# Stepwise mutation of a minibinder against ribosomal protein eS12

The target was the eukaryotic small ribosomal subunit protein eS12.

Target sequence: MAEETSLVADKVPEPAVIDAVADAMPDSLEDALRIVLMKARETNGLICGLSEVTRALDRRTAHLCVLADDCEDEEYKKLVTALAKQNNIDLVSMDEREKLAQWAGLTRMAADGSVRKTLKCSCLAVRDFGERTKALDYLLSQLQ

Starting binder sequence: SEEEERRERQAFARWAQRLLRRLTRIVARMRRNIGRLSRRERRKLRDYEALIRIIKRLLRQLDRQEREYRRRRRNQ

This is the structural model for those sequences.
């Protein structure tokens, strides 16, 4: 574990620190989702983008879909929700697309640690959860 | 209720048909000008065409659900 590393708010945790967090029981559904997405990112299991997500839902290659409530494209939200429902893929809502983008690793950081750019991503699909964790088990139990 | 779910499916199908018509018009316009499209615009064209196929498949699924509902009503 990388315990001795001082926490800097704008740094991405080392993989060993992420693994330690993933082994702990999550504090909430949001915490579980964050951990699950971070683990899926490590194995390239995240899909983002309108075309990519809709294709993954249509083909049923995604196991989970996460949609930000503050997505401004109401037609996109409606289509994604319908596709997930028709193909029996779990859909989780969250409040902010910026938070979702940060968890998915879609932010670029300046040298001073400030966010320089956040790629637009209001919806994610997960095709591969990576390592099974207590956070994943918790998340899936809450979606049933 | 089953009837409420049916109404929701029908409303969604009408919305999806409107979206499909709009996307089809956009694609037709882009294809008429295909030689002038940028690389980014050609990528968007392909995305729209894929979306059209997905929406058509979804509408076929909804139509099957409506036919099954009518069959059940006829057999009661």
């Amino acid at each position: 574990m990388a315990e001795e590393t001082s926490l800097v708010a704008d740094k991405v945790p080392e993989p060993a620190v992420i693994d330690a967090v993933a082994d702990a029981m999550p504090d909430s559904l949001e915490d579980a989702l964050r951990i699950v997405l971070m683990k899926a990112r490590e194995t390239n299991g995240l899909i983002c983008g309108l075309s990519e997500v809709t294709r993954a839902l249509d083909r049923r290659t995604a196991h989970l879909c996460v949609l930000a409530d503050d997505c401004e494209d109401e037609e996109y939200k409606k289509l994604v929700t319908a596709l997930a429902k028709q193909n029996n893929i779990d859909l989780v809502s969250m409040d902010e697309r910026e938070k979702l983008a940060q968890w998915a690793g879609l932010t670029r950081m300046a040298a001073d640690g400030s966010v320089r750019k956040t790629l637009k991503c209001s919806c994610l699909a997960v095709r591969d959860f990576g390592e099974r964790t207590k956070a994943l088990d918790y998340l899936l139990s809450q979606l049933q | 209720s089953e009837e409420e779910e049916r109404r929701e499916r029908q409303a969604f199908a009408r919305w999806a048909q409107r979206l499909l018509r709009r996307l089809t018009r956009i694609v037709a316009r882009m294809r008429r000008n295909i030689g002038r499209l940028s690389r980014r615009e050609r990528r968007k064209l392909r995305d729209y065409e894929a979306l059209i196929r997905i929406i058509k498949r979804l509408l076929r699924q909804l139509d099957r659900q409506e036919r099954e509902y009518r069959r059940r009503r006829r057999n009661q």

All structures here were modeled, so every effect on binding is a prediction rather than a measurement.

## Step 1: Arg39 to Pro

Arg39, in the binder's second helix, had no lasting contact with the target. Replacing it with proline left predicted affinity essentially unchanged, and the starting design remained the parent sequence. Proline made no contact either, which probably explained the indifference.

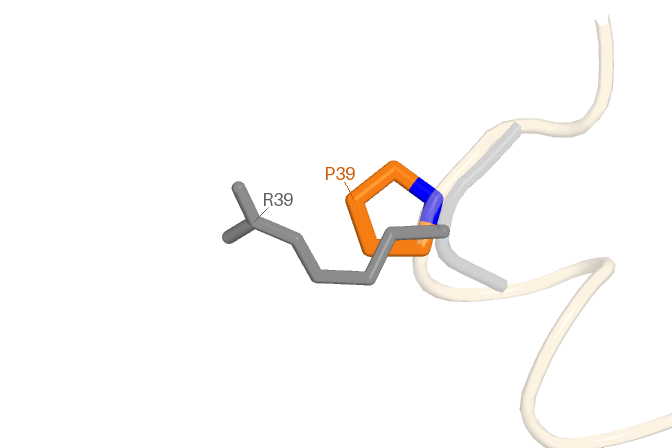
Arg39 to Pro, with the old side chain gray and the new one orange; target residues, blue in the close-ups, are too distant to appear here. Only one of the repeated predictions is pictured each time, with dashes for its possible hydrogen bonds; some don't hold up in repeat predictions, and the text doesn't count them.

## Step 2: Arg22 to Tyr

In the binder's first helix, Arg22 formed a salt bridge with target Glu75. The tyrosine variant underperformed badly in silico and was discarded. It could not be placed reliably on the target, perhaps because a neutral ring could not replace the charge pairing.

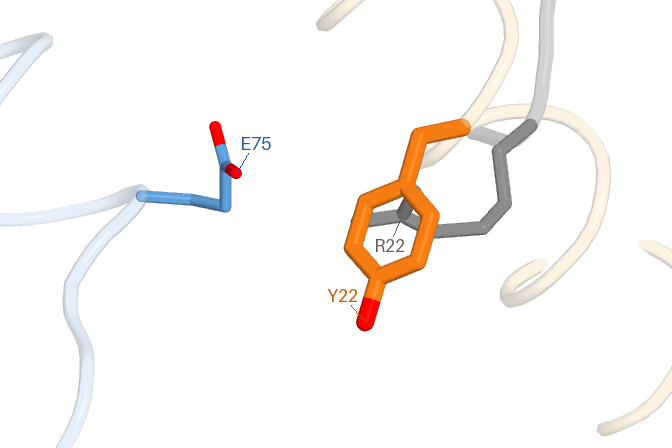
Arg22 to Tyr, shown with target Glu75.

## Step 3: Leu62 to Phe

Binder Leu62, in the second helix, only grazed target Gln86. With phenylalanine, predicted affinity was about the same, so the parent sequence stayed. The ring rested against Gln86, and binder Leu58 gained contact with target Leu83, but the extra packing brought no evident benefit.

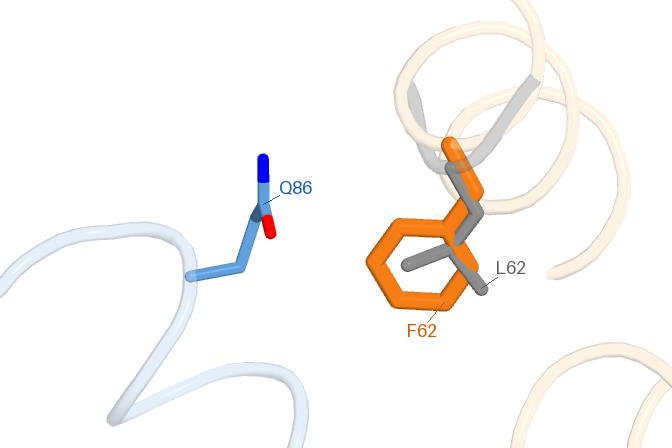
Leu62 to Phe, shown with target Gln86.

## Step 4: Leu19 to Ile

Leu19, in the binder's first helix, lightly brushed target Glu75. Isoleucine was predicted to diminish binding sharply and was not kept. No dependable bound arrangement emerged. Isoleucine branches closer to the backbone and may have fitted poorly, although the faint original contact did not explain so large a loss.

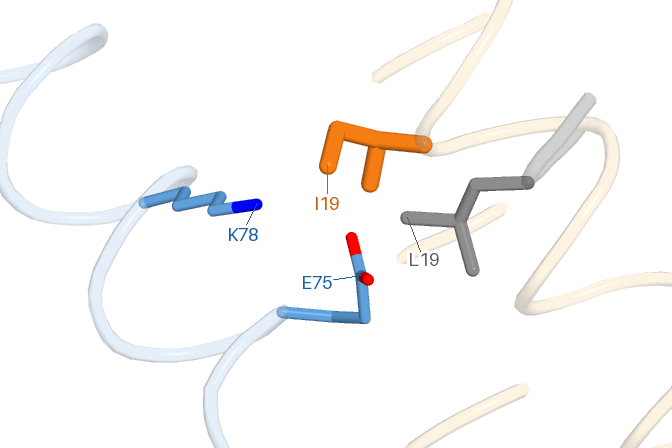
Leu19 to Ile, shown with target Glu75 and Lys78.

## Step 5: Leu58 to Ile

Binder Leu58 lay against target Gln86 from the second helix. Predicted affinity was far lower with isoleucine, and leucine stayed. The modeled complex became uncertain. Since the two residues are isomers, side-chain shape probably mattered more here than hydrophobicity alone.

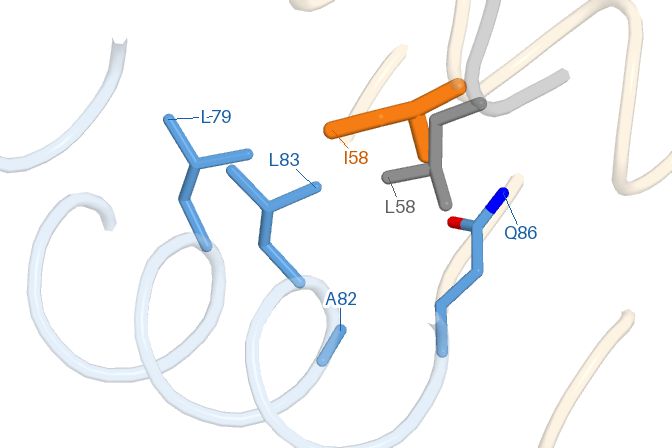
Leu58 to Ile, shown with target Leu79, Ala82, Leu83 and Gln86.

## Step 6: Arg22 to Asn

This mutation put a small polar amide in place of the binder arginine that paired with target Glu75. The variant fell far short of the parent sequence in silico and was dropped. Its placement on the target was unreliable. Asparagine can donate hydrogen bonds, but it probably lacked the necessary reach and charge.

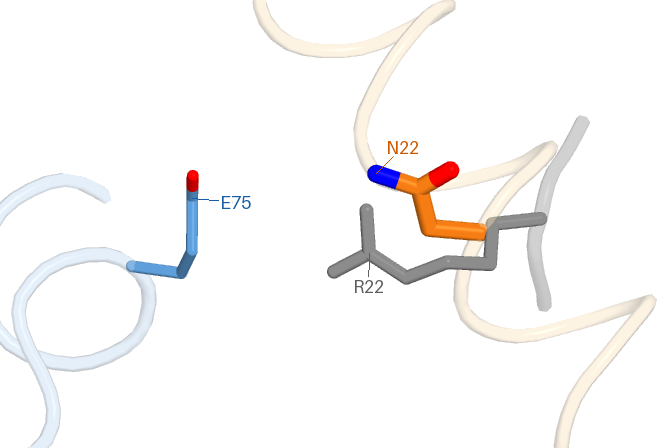
Arg22 to Asn, shown with target Glu75.

## Step 7: Arg22 to His

Histidine next replaced binder Arg22, the partner of target Glu75. It was predicted to diminish binding greatly, so arginine remained. Modeling gave no trustworthy complex. Shorter and mostly uncharged at neutral pH, histidine was probably a poor substitute in a salt bridge.

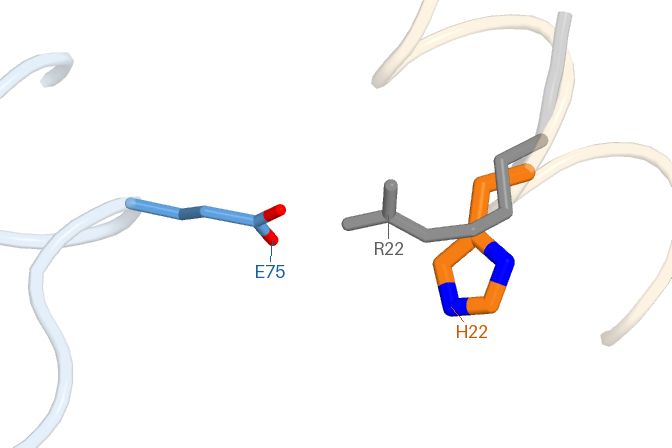
Arg22 to His, shown with target Glu75.

## Step 8: Leu19 to Tyr

Binder Leu19, with its marginal contact to target Glu75, was exchanged for tyrosine. Predicted affinity was much higher, and this variant became the parent sequence.

Tyr19 lay against both Glu75 and Leu79 of the target, suggesting that the longer aromatic side chain filled space leucine had left open. The second helix also changed partners. Binder Leu51 traded target Leu79 for Leu50 and Thr54, and binder Leu58 lost target Gln86. The gain came even though binder Asp47 now sat near the like-charged target Glu52.

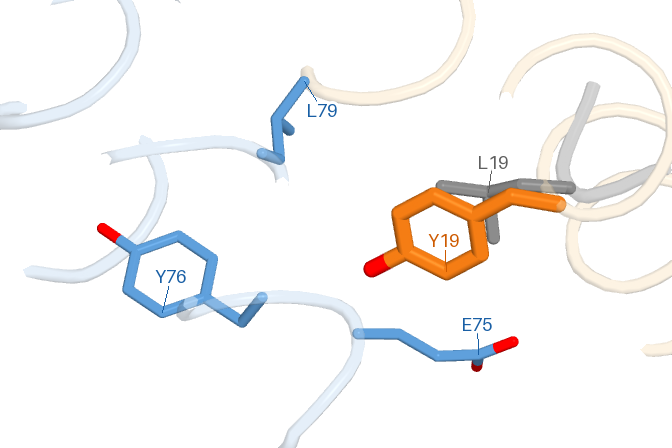
Leu19 to Tyr, shown with target Glu75, Tyr76 and Leu79.

## Step 9: Tyr19 to Lys

The binder's Tyr19, covering target Glu75 and Leu79, was changed to lysine. This variant underperformed by a wide margin in silico, and tyrosine was retained.

Lys19 formed a salt bridge with Glu75, but binder Arg22 lost its own, and the contact from position 19 to Leu79 disappeared. Lysine apparently gave up aromatic packing only to compete for an existing partner. New contacts from binder Leu58 and Gln65 to target Gln86 did not compensate.

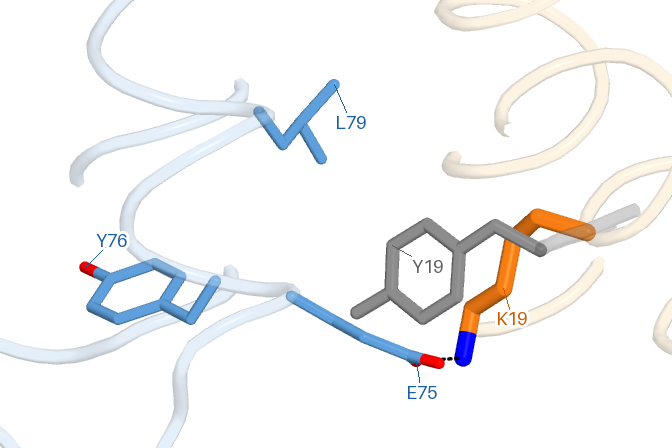
Tyr19 to Lys, shown with target Glu75, Tyr76 and Leu79.

## Step 10: Arg43 to Trp

Arg43, in the binder's second helix, made no persistent contact with the target. Tryptophan lowered predicted affinity and was rejected. The ring found no steady partner, while binder Leu51 lost contact with target Tyr76. The effect may have been indirect, and the contacts offered no clear cause.

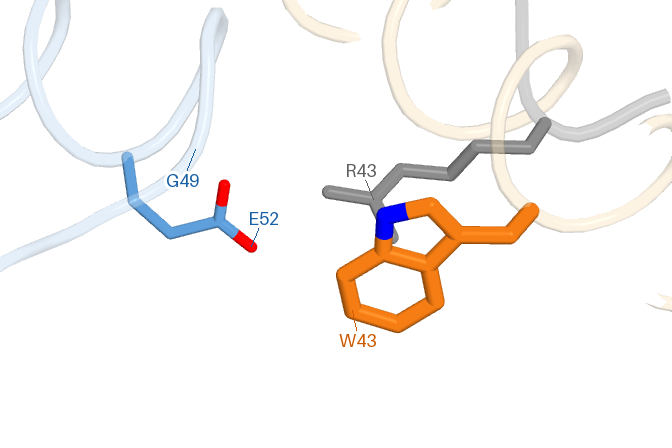
Arg43 to Trp, shown with target Gly49 and Glu52.

## Step 11: Phe12 to Tyr

From the first helix, binder Phe12 leaned on target Lys78 and Ala82. Tyrosine performed about equally in silico, leaving the parent sequence unchanged. It kept Ala82 but lost Lys78, while binder Arg53 no longer sat close to the like-charged target Arg55. These changes may have offset each other.

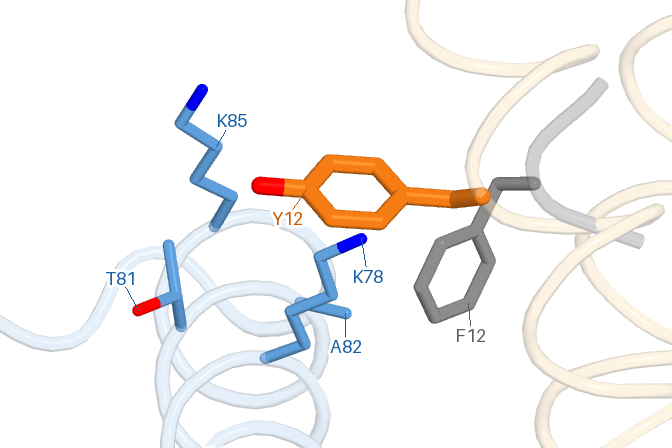
Phe12 to Tyr, shown with target Lys78, Thr81, Ala82 and Lys85.

## Step 12: Leu51 to Val

Leu51, in the binder's second helix, touched target Leu50, Thr54 and Tyr76. Valine was predicted to diminish binding and was not carried forward. It reached only Leu50, and binder Tyr19 lost contact with target Leu79. The shorter side chain probably left this largely hydrophobic patch underfilled.

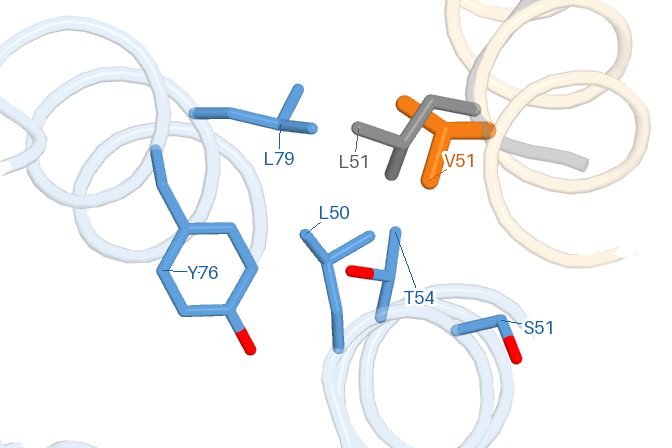
Leu51 to Val, shown with target Leu50, Ser51, Thr54, Tyr76 and Leu79.

## Step 13: Trp15 to Phe

Binder Trp15, in the first helix, spanned target Glu75, Lys78 and Leu79. The phenylalanine variant outperformed the parent sequence in silico and replaced it.

Phe15 kept the same partners. Binder Phe12 now reached target Leu79, and binder Tyr19 gained packing against target Tyr76 and a hydrogen bond to Asp73, in a target loop. Binder Leu51, however, lost target Leu50 and Tyr76. Removing bulk may have let the first helix settle more favorably.

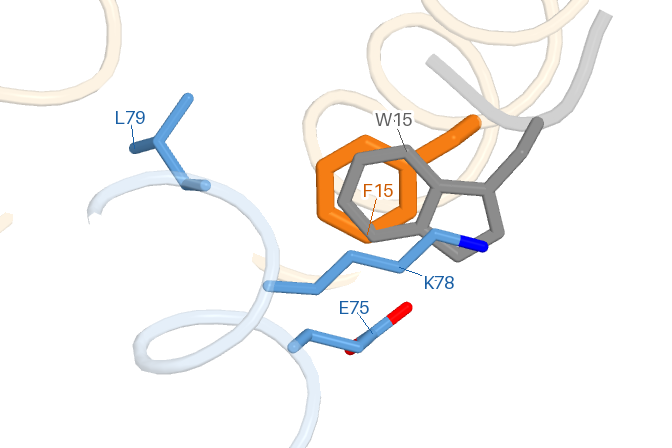
Trp15 to Phe, shown with target Glu75, Lys78 and Leu79.

## Step 14: Arg22 to Leu

Binder Arg22 now formed salt bridges with both Asp73 and Glu75 of the target, and also lay against Glu75. With leucine, predicted affinity was far lower, so the mutation was discarded. Leu22 held no stable contact, and binder Asp47 lost its backbone hydrogen bonds to target Leu50 and Ser51. A nonpolar side chain presumably had little to offer the acidic pair.

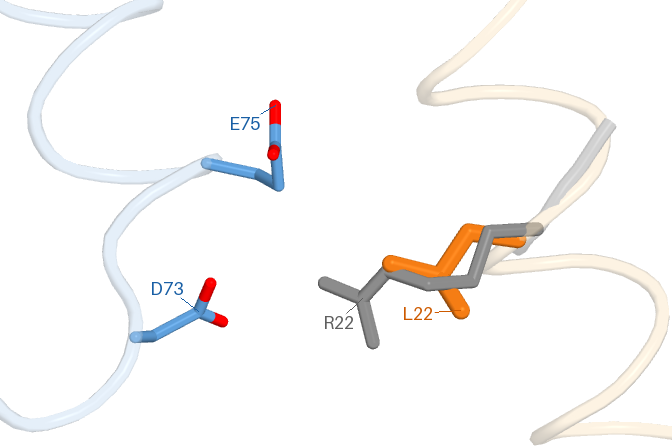
Arg22 to Leu, shown with target Asp73 and Glu75.

## Step 15: Arg22 to Tyr

Tyrosine was tried again, now replacing a binder arginine that bridged target Asp73 and Glu75. It underperformed severely in silico and was not adopted. Tyr22 engaged neither acid, and binder Asp47 lost the same hydrogen bonds, although binder Leu51 regained target Tyr76. Every substitution here had removed a long, positively charged side chain, the likely common cause.

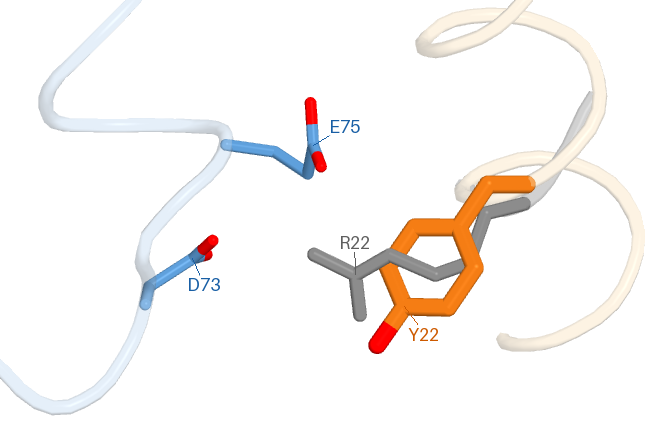
Arg22 to Tyr, shown with target Asp73 and Glu75.

## Step 16: Ile54 to Val

Ile54, in the binder's second helix, nestled against target Ser51, Thr54 and Arg55. Predicted affinity was lower with valine, and isoleucine stayed. Val54 touched only Thr54, and binder Asp47 lost its hold on target Leu50 and Ser51. Removing a single carbon apparently loosened the fit along this target helix.

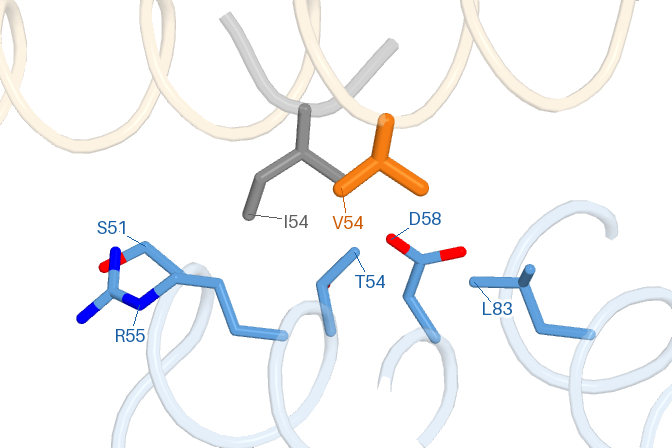
Ile54 to Val, shown with target Ser51, Thr54, Arg55, Asp58 and Leu83.

## Step 17: Phe15 to Ala

Binder Phe15, which contacted target Glu75, Lys78 and Leu79, was reduced to alanine. The mutation was predicted to boost binding and was kept.

Ala15 touched only Lys78, but its neighbors found new partners. Binder Glu8 formed a salt bridge with target Lys85, binder Phe12 exchanged target Leu79 for Thr81, and binder Arg18 lay against target Glu75. Binder Tyr19 lost its hydrogen bond to target Asp73, and binder Arg22 lost its packing against Glu75 while keeping its salt bridges. As in step 13, less bulk may have let the helix seat better.

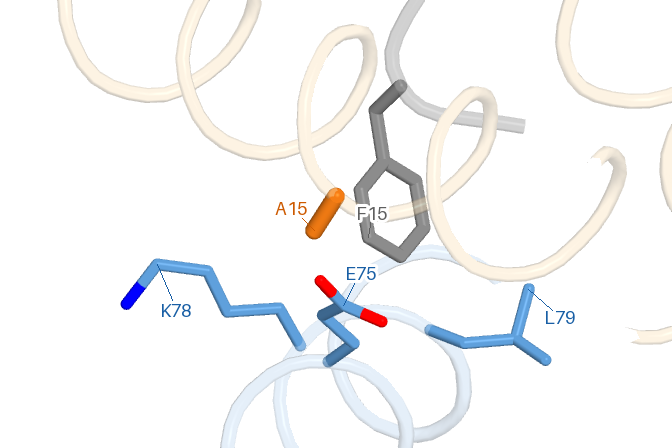
Phe15 to Ala, shown with target Glu75, Lys78 and Leu79.

## The final design

The best design combined Leu19 to Tyr with Trp15 to Ala, reached by way of phenylalanine. It far outperformed the starting design in silico, and its interface was modeled with confidence.

Final binder sequence: SEEEERRERQAFARAAQRYLRRLTRIVARMRRNIGRLSRRERRKLRDYEALIRIIKRLLRQLDRQEREYRRRRRNQ

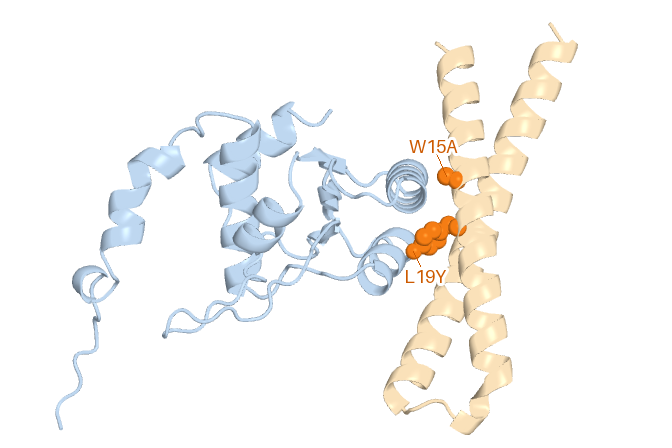
The final complex, with the target pale blue, the binder pale orange and side chains that differ from the start as orange spheres.

## What eS12 asked of a binder

On the binder's first helix, the predictions favored arginine at position 22, facing target Asp73 and Glu75, and tyrosine at 19, covering target Glu75, Tyr76 and Leu79. Position 15, beside target Lys78, did best with a small side chain, while position 12, over target Ala82, accepted phenylalanine or tyrosine.

On the second helix, they favored aliphatic side chains of the right length and branching: Leu51 against target Ser51 and Thr54, Ile54 against Thr54, Arg55, Asp58 and Leu83, and Leu58 against Ala82, Leu83 and Gln86. Salt bridges from binder Glu8, Asp47 and Arg57 to target Lys85, Arg55 and Asp58, respectively, completed the modeled interface along with a few smaller contacts, but none of these pairs was tested directly.

The predictions argued against neutral residues at binder position 22, isoleucine or lysine at 19, large rings at 15, valine at 51 or 54, isoleucine at 58 and tryptophan at 43.